# Reshaping an antibody interface against CopR

The target, bacterial transcriptional activator CopR: MLQPREFRLLEYLMRNAGQVVTRTMLLEKVWDYHFDPQTNVIDVHISRLRSKIDKGFERPLLHTIRGAGYMIRDGLR

The starting antibody Fv: VH: EVQLVESGGGLVQPGRSLRLSCTASGFTFSNHLMSWVRQAPGKGLEWVAEIQPKARNYHTEYAESVKGRFTISRDDSKSIVYLQMNSLRTEDTALYYCTRDGGSYDGYYYSYDGGTDVWGKGTTVTVSS VL: DIQMTQSPSSVSASVGDRVTITCRASQSIVIDFNWYQQKPGKAPKLLIYAASILESGVPSRFSGSGSGTDFTLTISSLQPEDFASYFCQQIYGTGVTFGGGTKVEME

The predicted pose of the binder on its target:
């Protein structure tokens, strides 16, 4: 069961599937923040979302891109 | 300091076997996908094999050119990755690099979206009669 | 296997030149694509991952672009230390493949 924020996060990531979504983009589009709150709110929600969509599946869909952000994609590795 | 140090290379005759070792230090070895990449003299790079961490059940993949002859394995307690090379051919002659995938670990999964961010200096395998 | 066709195989250039290297994948690999630099006698060095993201410490004169099948590495103003070989890599498939390489040489 996805909480409302988790659903909005997933929806935005899926609309941008195959592309890197930056932390700034997530803050603006999912949290409607136009500033850096200097908290781990994105990291916590990404972690919760991963546990609900990728846990127990053969191939994970939600990827962390070092120093850039996050991406939903299908890959064979 | 993150390091990968290969050993076990040498001169061998075709049809023989050789085992390469790669000792890792400076990072949490058990969380990373590890690979071997080779480079024949004056030639380009060729991926050889990879092995996933324990969290991904140590899954392995091989290049078609070595499948059935080479076996990658790892010992997480010693932070060593191995490449067992059987039925060696002259076309296996190369400098063999041990490599670390630059993917990320967030406490749940490995990401496949990193590049190869750490390379050893390589160990030379020469297969000649 | 996913084939990576890298071109050109070599280029002669002078300091200050703009250098462009391309790779084409035999099928879409989204952005699961990296660039490496290799100097003689040295291991390769990661330059760009995820098609366009510079690795830490890589000068901003390097840039990567593309997604899907067509990818480009650009050096906007070649410096003396940039004479080297460059390799592209796909990591989308179950097997990893490199392009054939591009040697950038002093004219």
């Amino acid at each position: 069961m996805l909480q409302p924020r988790e659903f909005r996060l997933l929806e935005y990531l899926m609309r941008n599937a195959g592309q890197v979504v930056t932390r700034t983009m997530l803050l603006e589009k999912v949290w409607d923040y136009h500033f850096d709150p200097q908290t781990n709110v994105i990291d916590v929600h990404i972690s919760r979302l991963r546990s609900k969509i990728d846990k127990g599946f053969e191939r994970p869909l939600l990827h962390t891109i070092r120093g850039a952000g996050y991406m939903i994609r299908d890959g064979l590795r | 300091e993150v390091q990968l140090v290969e050993s076990g290379g040498g001169l061998v005759q075709p049809g023989r076997s050789l085992r390469l070792s790669c000792t890792a230090s400076g990072f949490t070895f058990s969380n990373h996908l590890m690979s071997w990449v080779r480079q024949a003299p004056g030639k380009g790079l060729e991926w050889v094999a990879e092995i996933q961490p324990k969290a991904r059940n140590y899954h392995t993949e091989y290049a078609e050119s070595v499948k059935g002859r080479f076996t990658i394995s790892r010992d997480d307690s010693k932070s060593i990755v191995y490449l067992q090379m059987n039925s060696l051919r002259t076309e296996d002659t190369a400098l063999y690099y041990c490599t670390r995938d630059g993917g990320s670990y967030d406490g749940y999964y490995y990401s496949y979206d990193g590049g190869t961010d750490v390379w050893g200096k390589g160990t030379t395998v020469t297969v000649s009669s | 296997d996913i084939q990576m066709t890298q071109s050109p195989s070599s280029v002669s250039a002078s300091v200050g030149d703009r250098v462009t290297i391309t790779c084409r994948a035999s099928q879409s690999i989204v952005i699961d694509f990296n660039w490496y630099q290799q100097k003689p006698g040295k291991a390769p060095k990661l330059l760009i991952y995820a098609a366009s993201i510079l690795e830490s410490g890589v000068p901003s004169r390097f840039s990567g672009s593309g997604s899907g099948t067509d990818f480009t590495l650009t050096i906007s103003s070649l410096q003396p230390e940039d004479f080297a070989s460059y390799f592209c890599q796909q990591i989308y498939g179950t097997g990893v493949t490199f392009g054939g390489g591009t040697k950038v040489e002093m004219e």

Antibody residues carry HC (heavy chain) or LC (light chain) and are numbered sequentially along each chain; unprefixed residues belong to CopR. The site ran from a helix bearing R50, across strands containing I65 and M71, to loops presenting R66, R73 and R77. All structures and binding effects here were computed, not measured.

## 1. HC S111→F + LC D32→N

HC S111 grazed H63 and T64, while LC D32 formed a salt bridge with R73. Predicted affinity fell sharply relative to the starting design. No reliable pose emerged, but neutralizing the partner of R73 may have contributed.

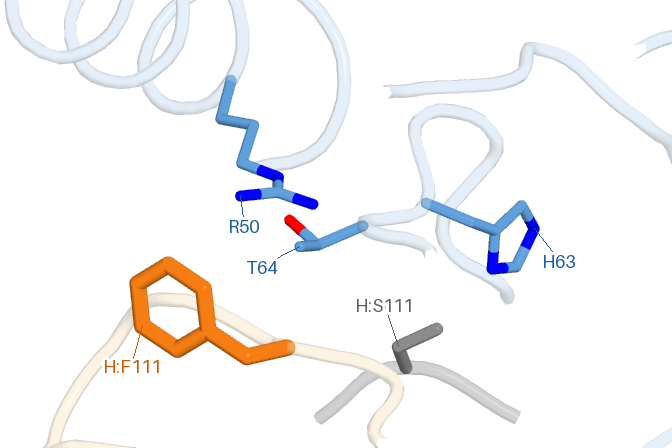
HC S111→F is overlaid on the earlier pose near R50, H63 and T64, with the old side chain gray, the new one orange and target residues blue. Throughout, dashed lines are the polar contacts of just the one model drawn; the text counts only contacts that most of the models share.

## 2. HC L33→Q + HC D113→I + LC D32→G + LC Y92→F

HC L33 brushed R77, HC D113 rested against I65, LC D32 paired with R73, and LC Y92 hydrogen-bonded to the D74 and L76 backbones. The variant ranked far worse. Its pose was uncertain, though losing the acid beside R73 was again a plausible cause.

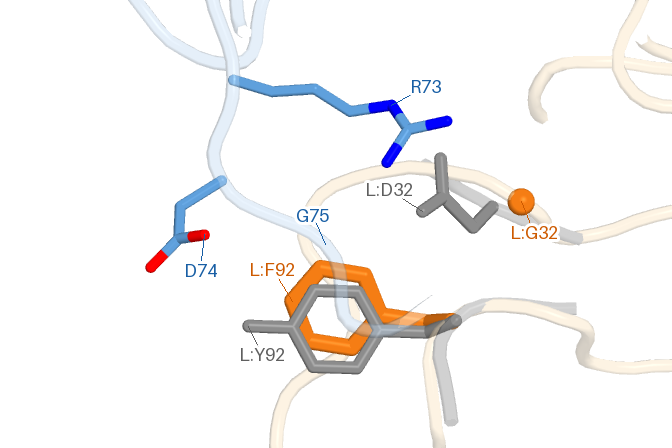
LC Y92→F + LC D32→G are overlaid on the earlier pose beside R73, D74 and G75.

## 3. LC I53→F + LC Y92→H

LC I53 skimmed I65, R66 and A68, and LC Y92 lay against D74. Predicted binding was essentially unchanged, so the starting design remained the current lead. Phenylalanine packed against I65 and A68, while histidine kept both backbone hydrogen bonds but lost the D74 packing. Gains and losses may have cancelled.

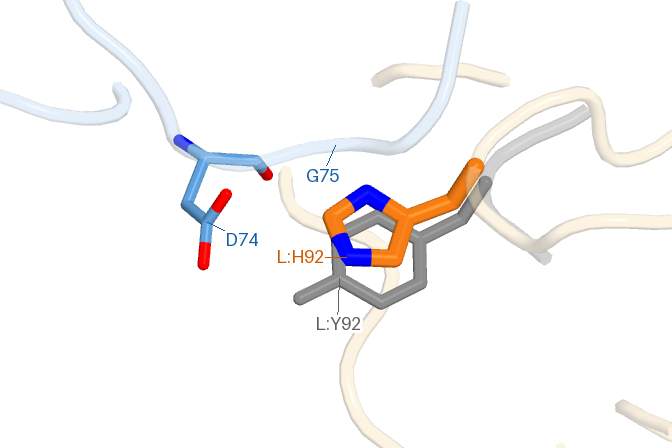
LC Y92→H appears with D74 and G75.

## 4. HC S111→K + LC I91→D

HC S111 lightly touched H63 and T64, and LC I91 packed against R77. This pair came out behind in the prediction. Without a dependable pose, the cause stayed unclear.

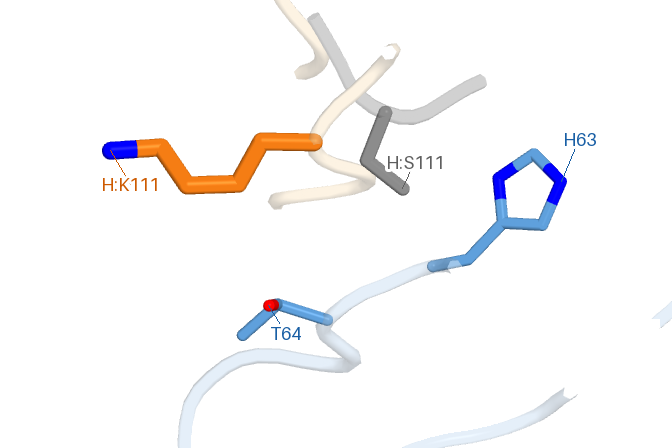
HC S111→K is shown beside H63 and T64.

## 5. HC N57→S + HC G103→N + HC S111→M + LC V30→R

HC N57 and HC G103 had no stable target contacts, HC S111 had only marginal ones, and LC V30 leaned on G18. The modelled interaction got stronger, making this the current lead.

The pose shifted. HC S57 hydrogen-bonded to E58 and HC M111 packed against T64 and R66, while HC N103 only grazed R77. These gains perhaps outweighed placing LC R30 near the similarly charged R73, although no substitution was tested alone.

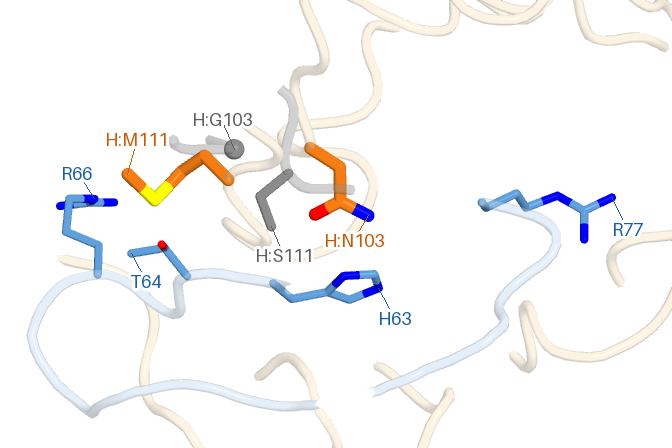
HC S111→M + HC G103→N appear with H63, T64, R66 and R77.

## 6. HC M111→D + LC I91→V

HC M111 lay against T64 and R66, and the LC I91 backbone hydrogen-bonded to R77. Predicted affinity decreased. Valine preserved the backbone bond, while aspartate traded packing for a salt bridge with R66. Charge pairing may not have repaid the lost nonpolar contact.

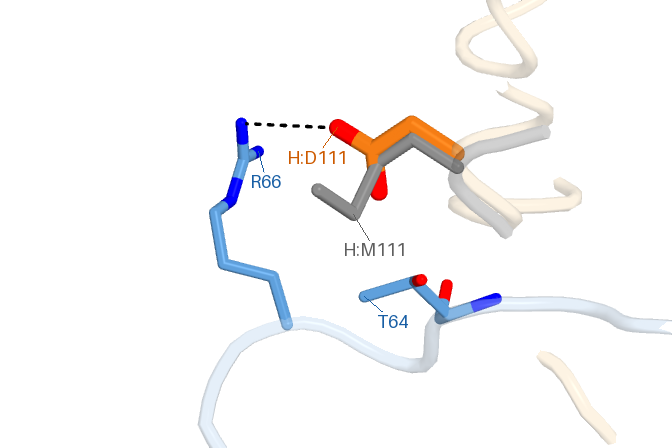
HC M111→D is drawn with T64 and R66.

## 7. HC E50→H + HC Y108→L

HC E50 formed a salt bridge with R77. HC Y108 hydrogen-bonded to S47 and packed against R50, S51 and K55. Replacing both was predicted to weaken binding greatly. No trustworthy pose resulted, but the missing carboxylate and hydroxyl-bearing ring were both possible causes.

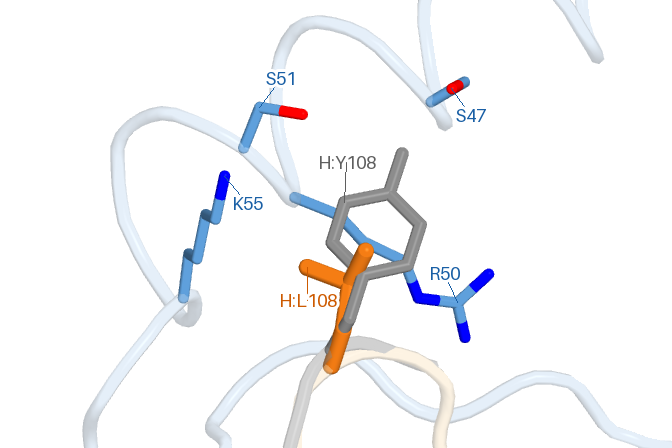
HC Y108→L is shown with S47, R50, S51 and K55.

## 8. HC A55→R + HC D106→E

HC A55 scarcely reached F57 and E58, and HC D106 had no consistent partner. The variant ranked better and became the current lead. Arginine hydrogen-bonded to the F57 and E58 backbones and packed against E58, while glutamate found no steady contact. Arginine's reach may have helped, as may a restored salt bridge between HC D101 and R77.

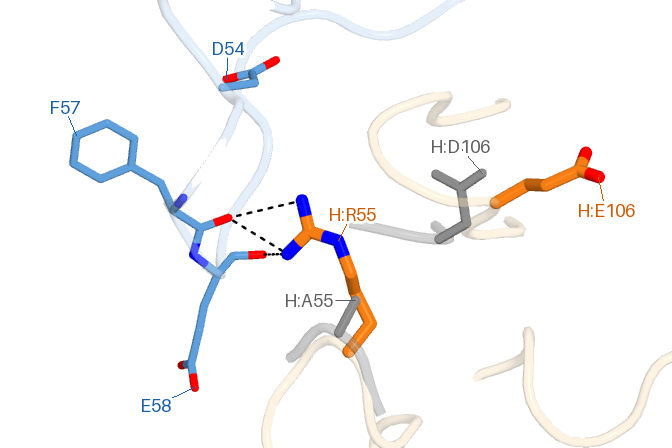
HC A55→R + HC D106→E appear with D54, F57 and E58.

## 9. HC D101→W + HC Y109→T + HC Y112→F + LC I31→Q

HC D101 paired with R77, and HC Y109 brushed S47 and R50. HC Y112 covered H63, I65, M71 and R73, while LC I31 touched M71. The modelled interaction got weaker.

Phenylalanine kept the tyrosine's contacts and threonine hydrogen-bonded to R50. However, tryptophan offered R77 only packing, and glutamine left M71 for Q19 and V20. Either change could have been costly, as could a lost salt bridge between LC R30 and D74.

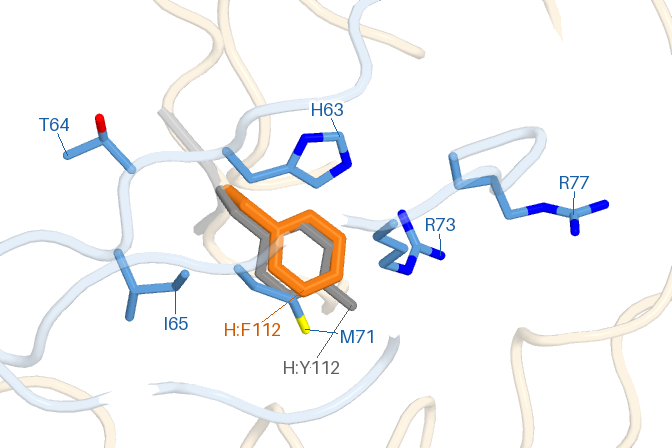
HC Y112→F is drawn among H63, T64, I65, M71 and R73.

## 10. HC P53→I + HC Y109→E

HC P53 made no lasting target contact, and HC Y109 only skimmed S47 and R50. Predicted affinity increased, and both substitutions joined the current lead. Glutamate formed a salt bridge with R50, hydrogen-bonded to T64 and packed against both, suggesting a good polar match. Isoleucine gained no contact, though removing proline might have altered its loop.

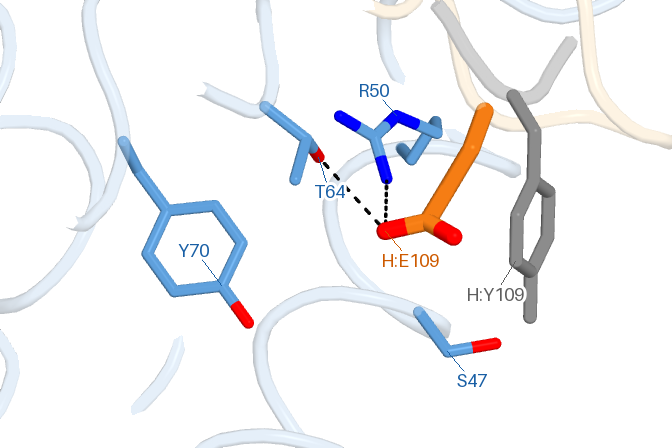
HC Y109→E appears with S47, R50, T64 and Y70.

## 11. HC Y112→N + LC G95→K

HC Y112 spanned H63, I65, M71 and R73, whereas LC G95 grazed R77. The pair came out far behind in the prediction. Asparagine hydrogen-bonded to H63 but no longer reached M71 or R73, suggesting that the broad ring mattered. Lysine added positive charge near R77, another possible cost.

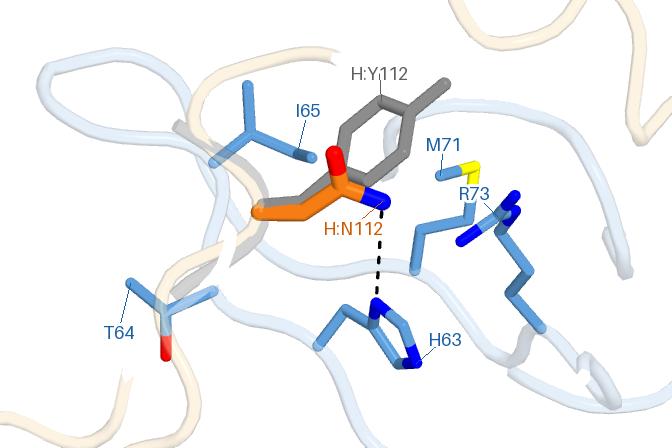
HC Y112→N is shown with H63, T64, I65, M71 and R73.

## 12. HC E109→D + LC V96→T

HC E109 engaged R50 and T64, and LC V96 rested on R77. Predicted affinity held about level, and the current lead stayed. The shorter aspartate hardly reached R50, while threonine still packed against R77. Either the glutamate's contacts were dispensable, or gains around R77, including a salt bridge from HC D101, compensated.

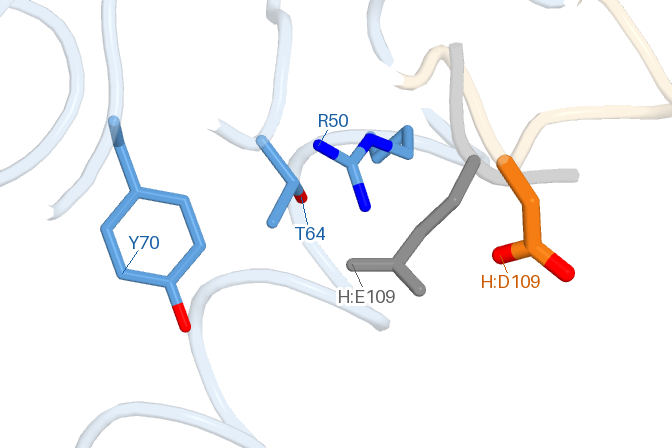
HC E109→D is drawn beside R50, T64 and Y70.

## 13. HC E109→G + HC M111→Y

HC E109 bonded to R50 and T64, and HC M111 packed against T64 and R66. This variant ranked worse. Tyrosine retained that packing, but glycine gave up the glutamate's bonds, and LC R30 lost G18 and D74. Together, these losses probably exceeded any compensation.

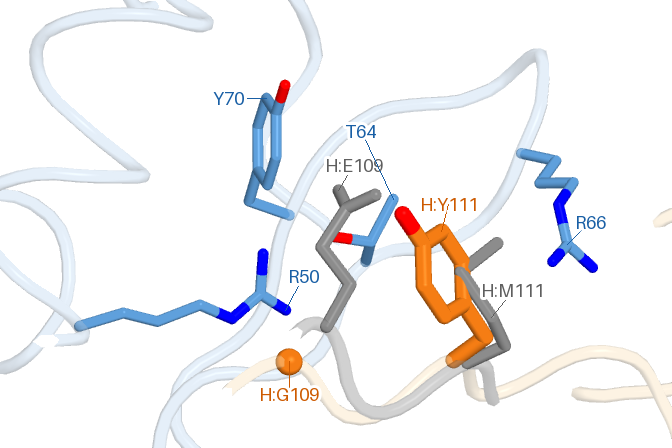
HC E109→G + HC M111→Y appear with R50, T64, R66 and Y70.

## 14. HC R56→Q + LC I31→H

HC R56 lay along E58 and R59 and hydrogen-bonded to the L76 backbone; LC I31 contacted M71. The modelled interaction became much weaker. Glutamine engaged only E58, and histidine left M71. Losing the link between two target loops, the hydrophobic contact, or both could explain the drop.

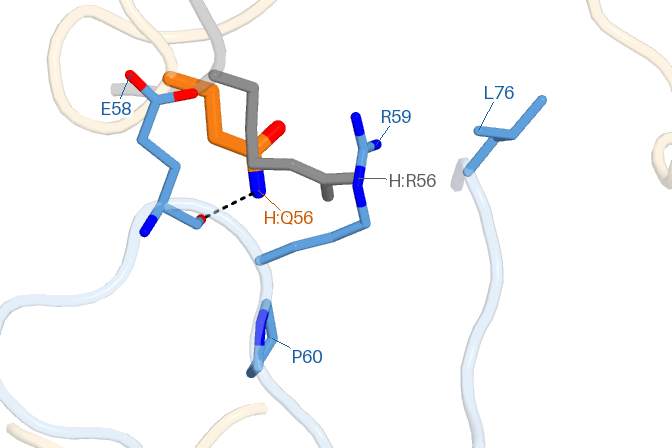
HC R56→Q is shown with E58, R59, P60 and L76.

## 15. HC E109→R + LC R30→D + LC I53→L + LC Y92→R

HC E109 paired with R50, and LC R30 with D74. LC I53 brushed I65, and LC Y92 contacted D74 and G75. Predicted affinity decreased steeply. Although LC D30 formed a salt bridge with R73, HC R109 faced R50 and LC R92 approached R73, making repulsion a likely cause.

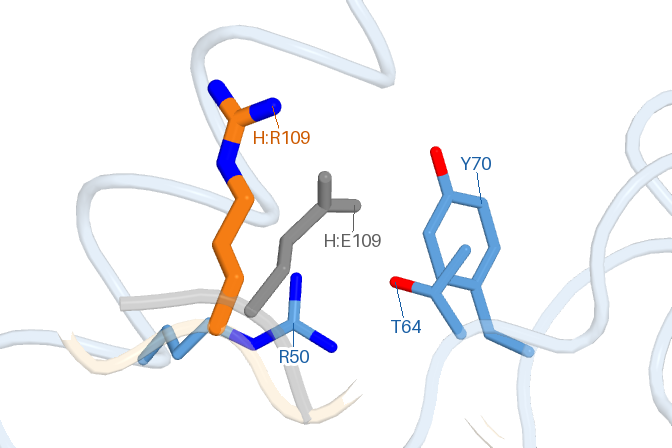
HC E109→R appears beside R50, T64 and Y70.

## 16. LC G93→N + LC T94→D

Both original residues hydrogen-bonded to R77 through their backbones, and LC T94 also packed against L76. The substitutions were predicted to weaken binding substantially. Those contacts vanished, along with the LC I91 backbone bond to R77, suggesting that this loop's shape mattered more than added negative charge.

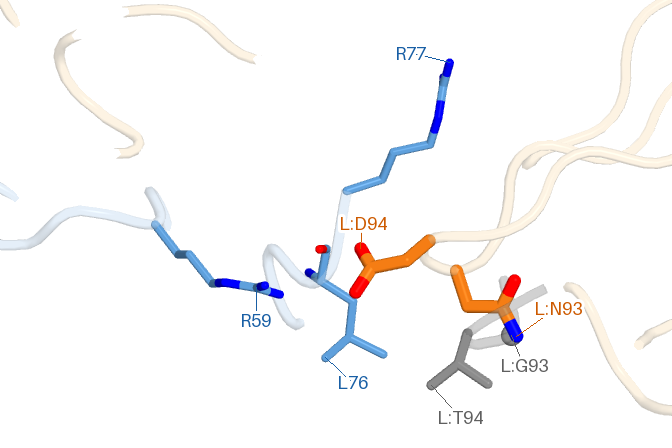
LC G93→N + LC T94→D are drawn with R59, L76 and R77.

## What the predictions favor

The best design came from trial 10: VH: EVQLVESGGGLVQPGRSLRLSCTASGFTFSNHLMSWVRQAPGKGLEWVAEIQIKRRSYHTEYAESVKGRFTISRDDSKSIVYLQMNSLRTEDTALYYCTRDGNSYEGYEYMYDGGTDVWGKGTTVTVSS VL: DIQMTQSPSSVSASVGDRVTITCRASQSIRIDFNWYQQKPGKAPKLLIYAASILESGVPSRFSGSGSGTDFTLTISSLQPEDFASYFCQQIYGTGVTFGGGTKVEME

It carried HC P53→I + HC A55→R + HC N57→S + HC G103→N + HC D106→E + HC Y109→E + HC S111→M + LC V30→R. It ranked far better than the start, with moderate confidence in its modelled interface.

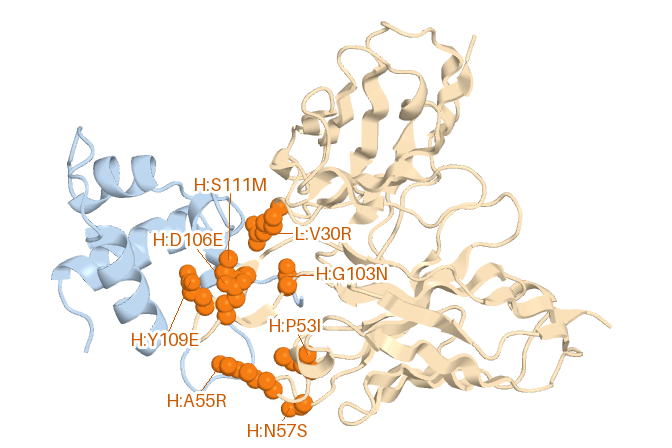
The final complex shows CopR in pale blue and the antibody in pale orange, with substituted side chains as orange spheres.

Because substitutions always came in groups, individual preferences remain inferences. The predictions favor acids facing CopR's arginines: HC E50 at R77, LC D32 at R73, HC E106 and HC D113 at R66, and HC E109 at R50, where aspartate was tolerated in one pairing.

Across the strands, they favor a long nonpolar side chain at HC 111, an aromatic ring at HC 112 and a hydrophobic residue at LC 31. Along the loops, they favor arginines at HC 55 and HC 56, a small hydrogen-bonding residue at HC 57, and LC G93 and LC T94 holding R77 through their backbones.

They disfavor removing the acids at HC 50 and LC 32, placing positive charge at HC 109 or LC 92, and sacrificing close packing simply to add another acid.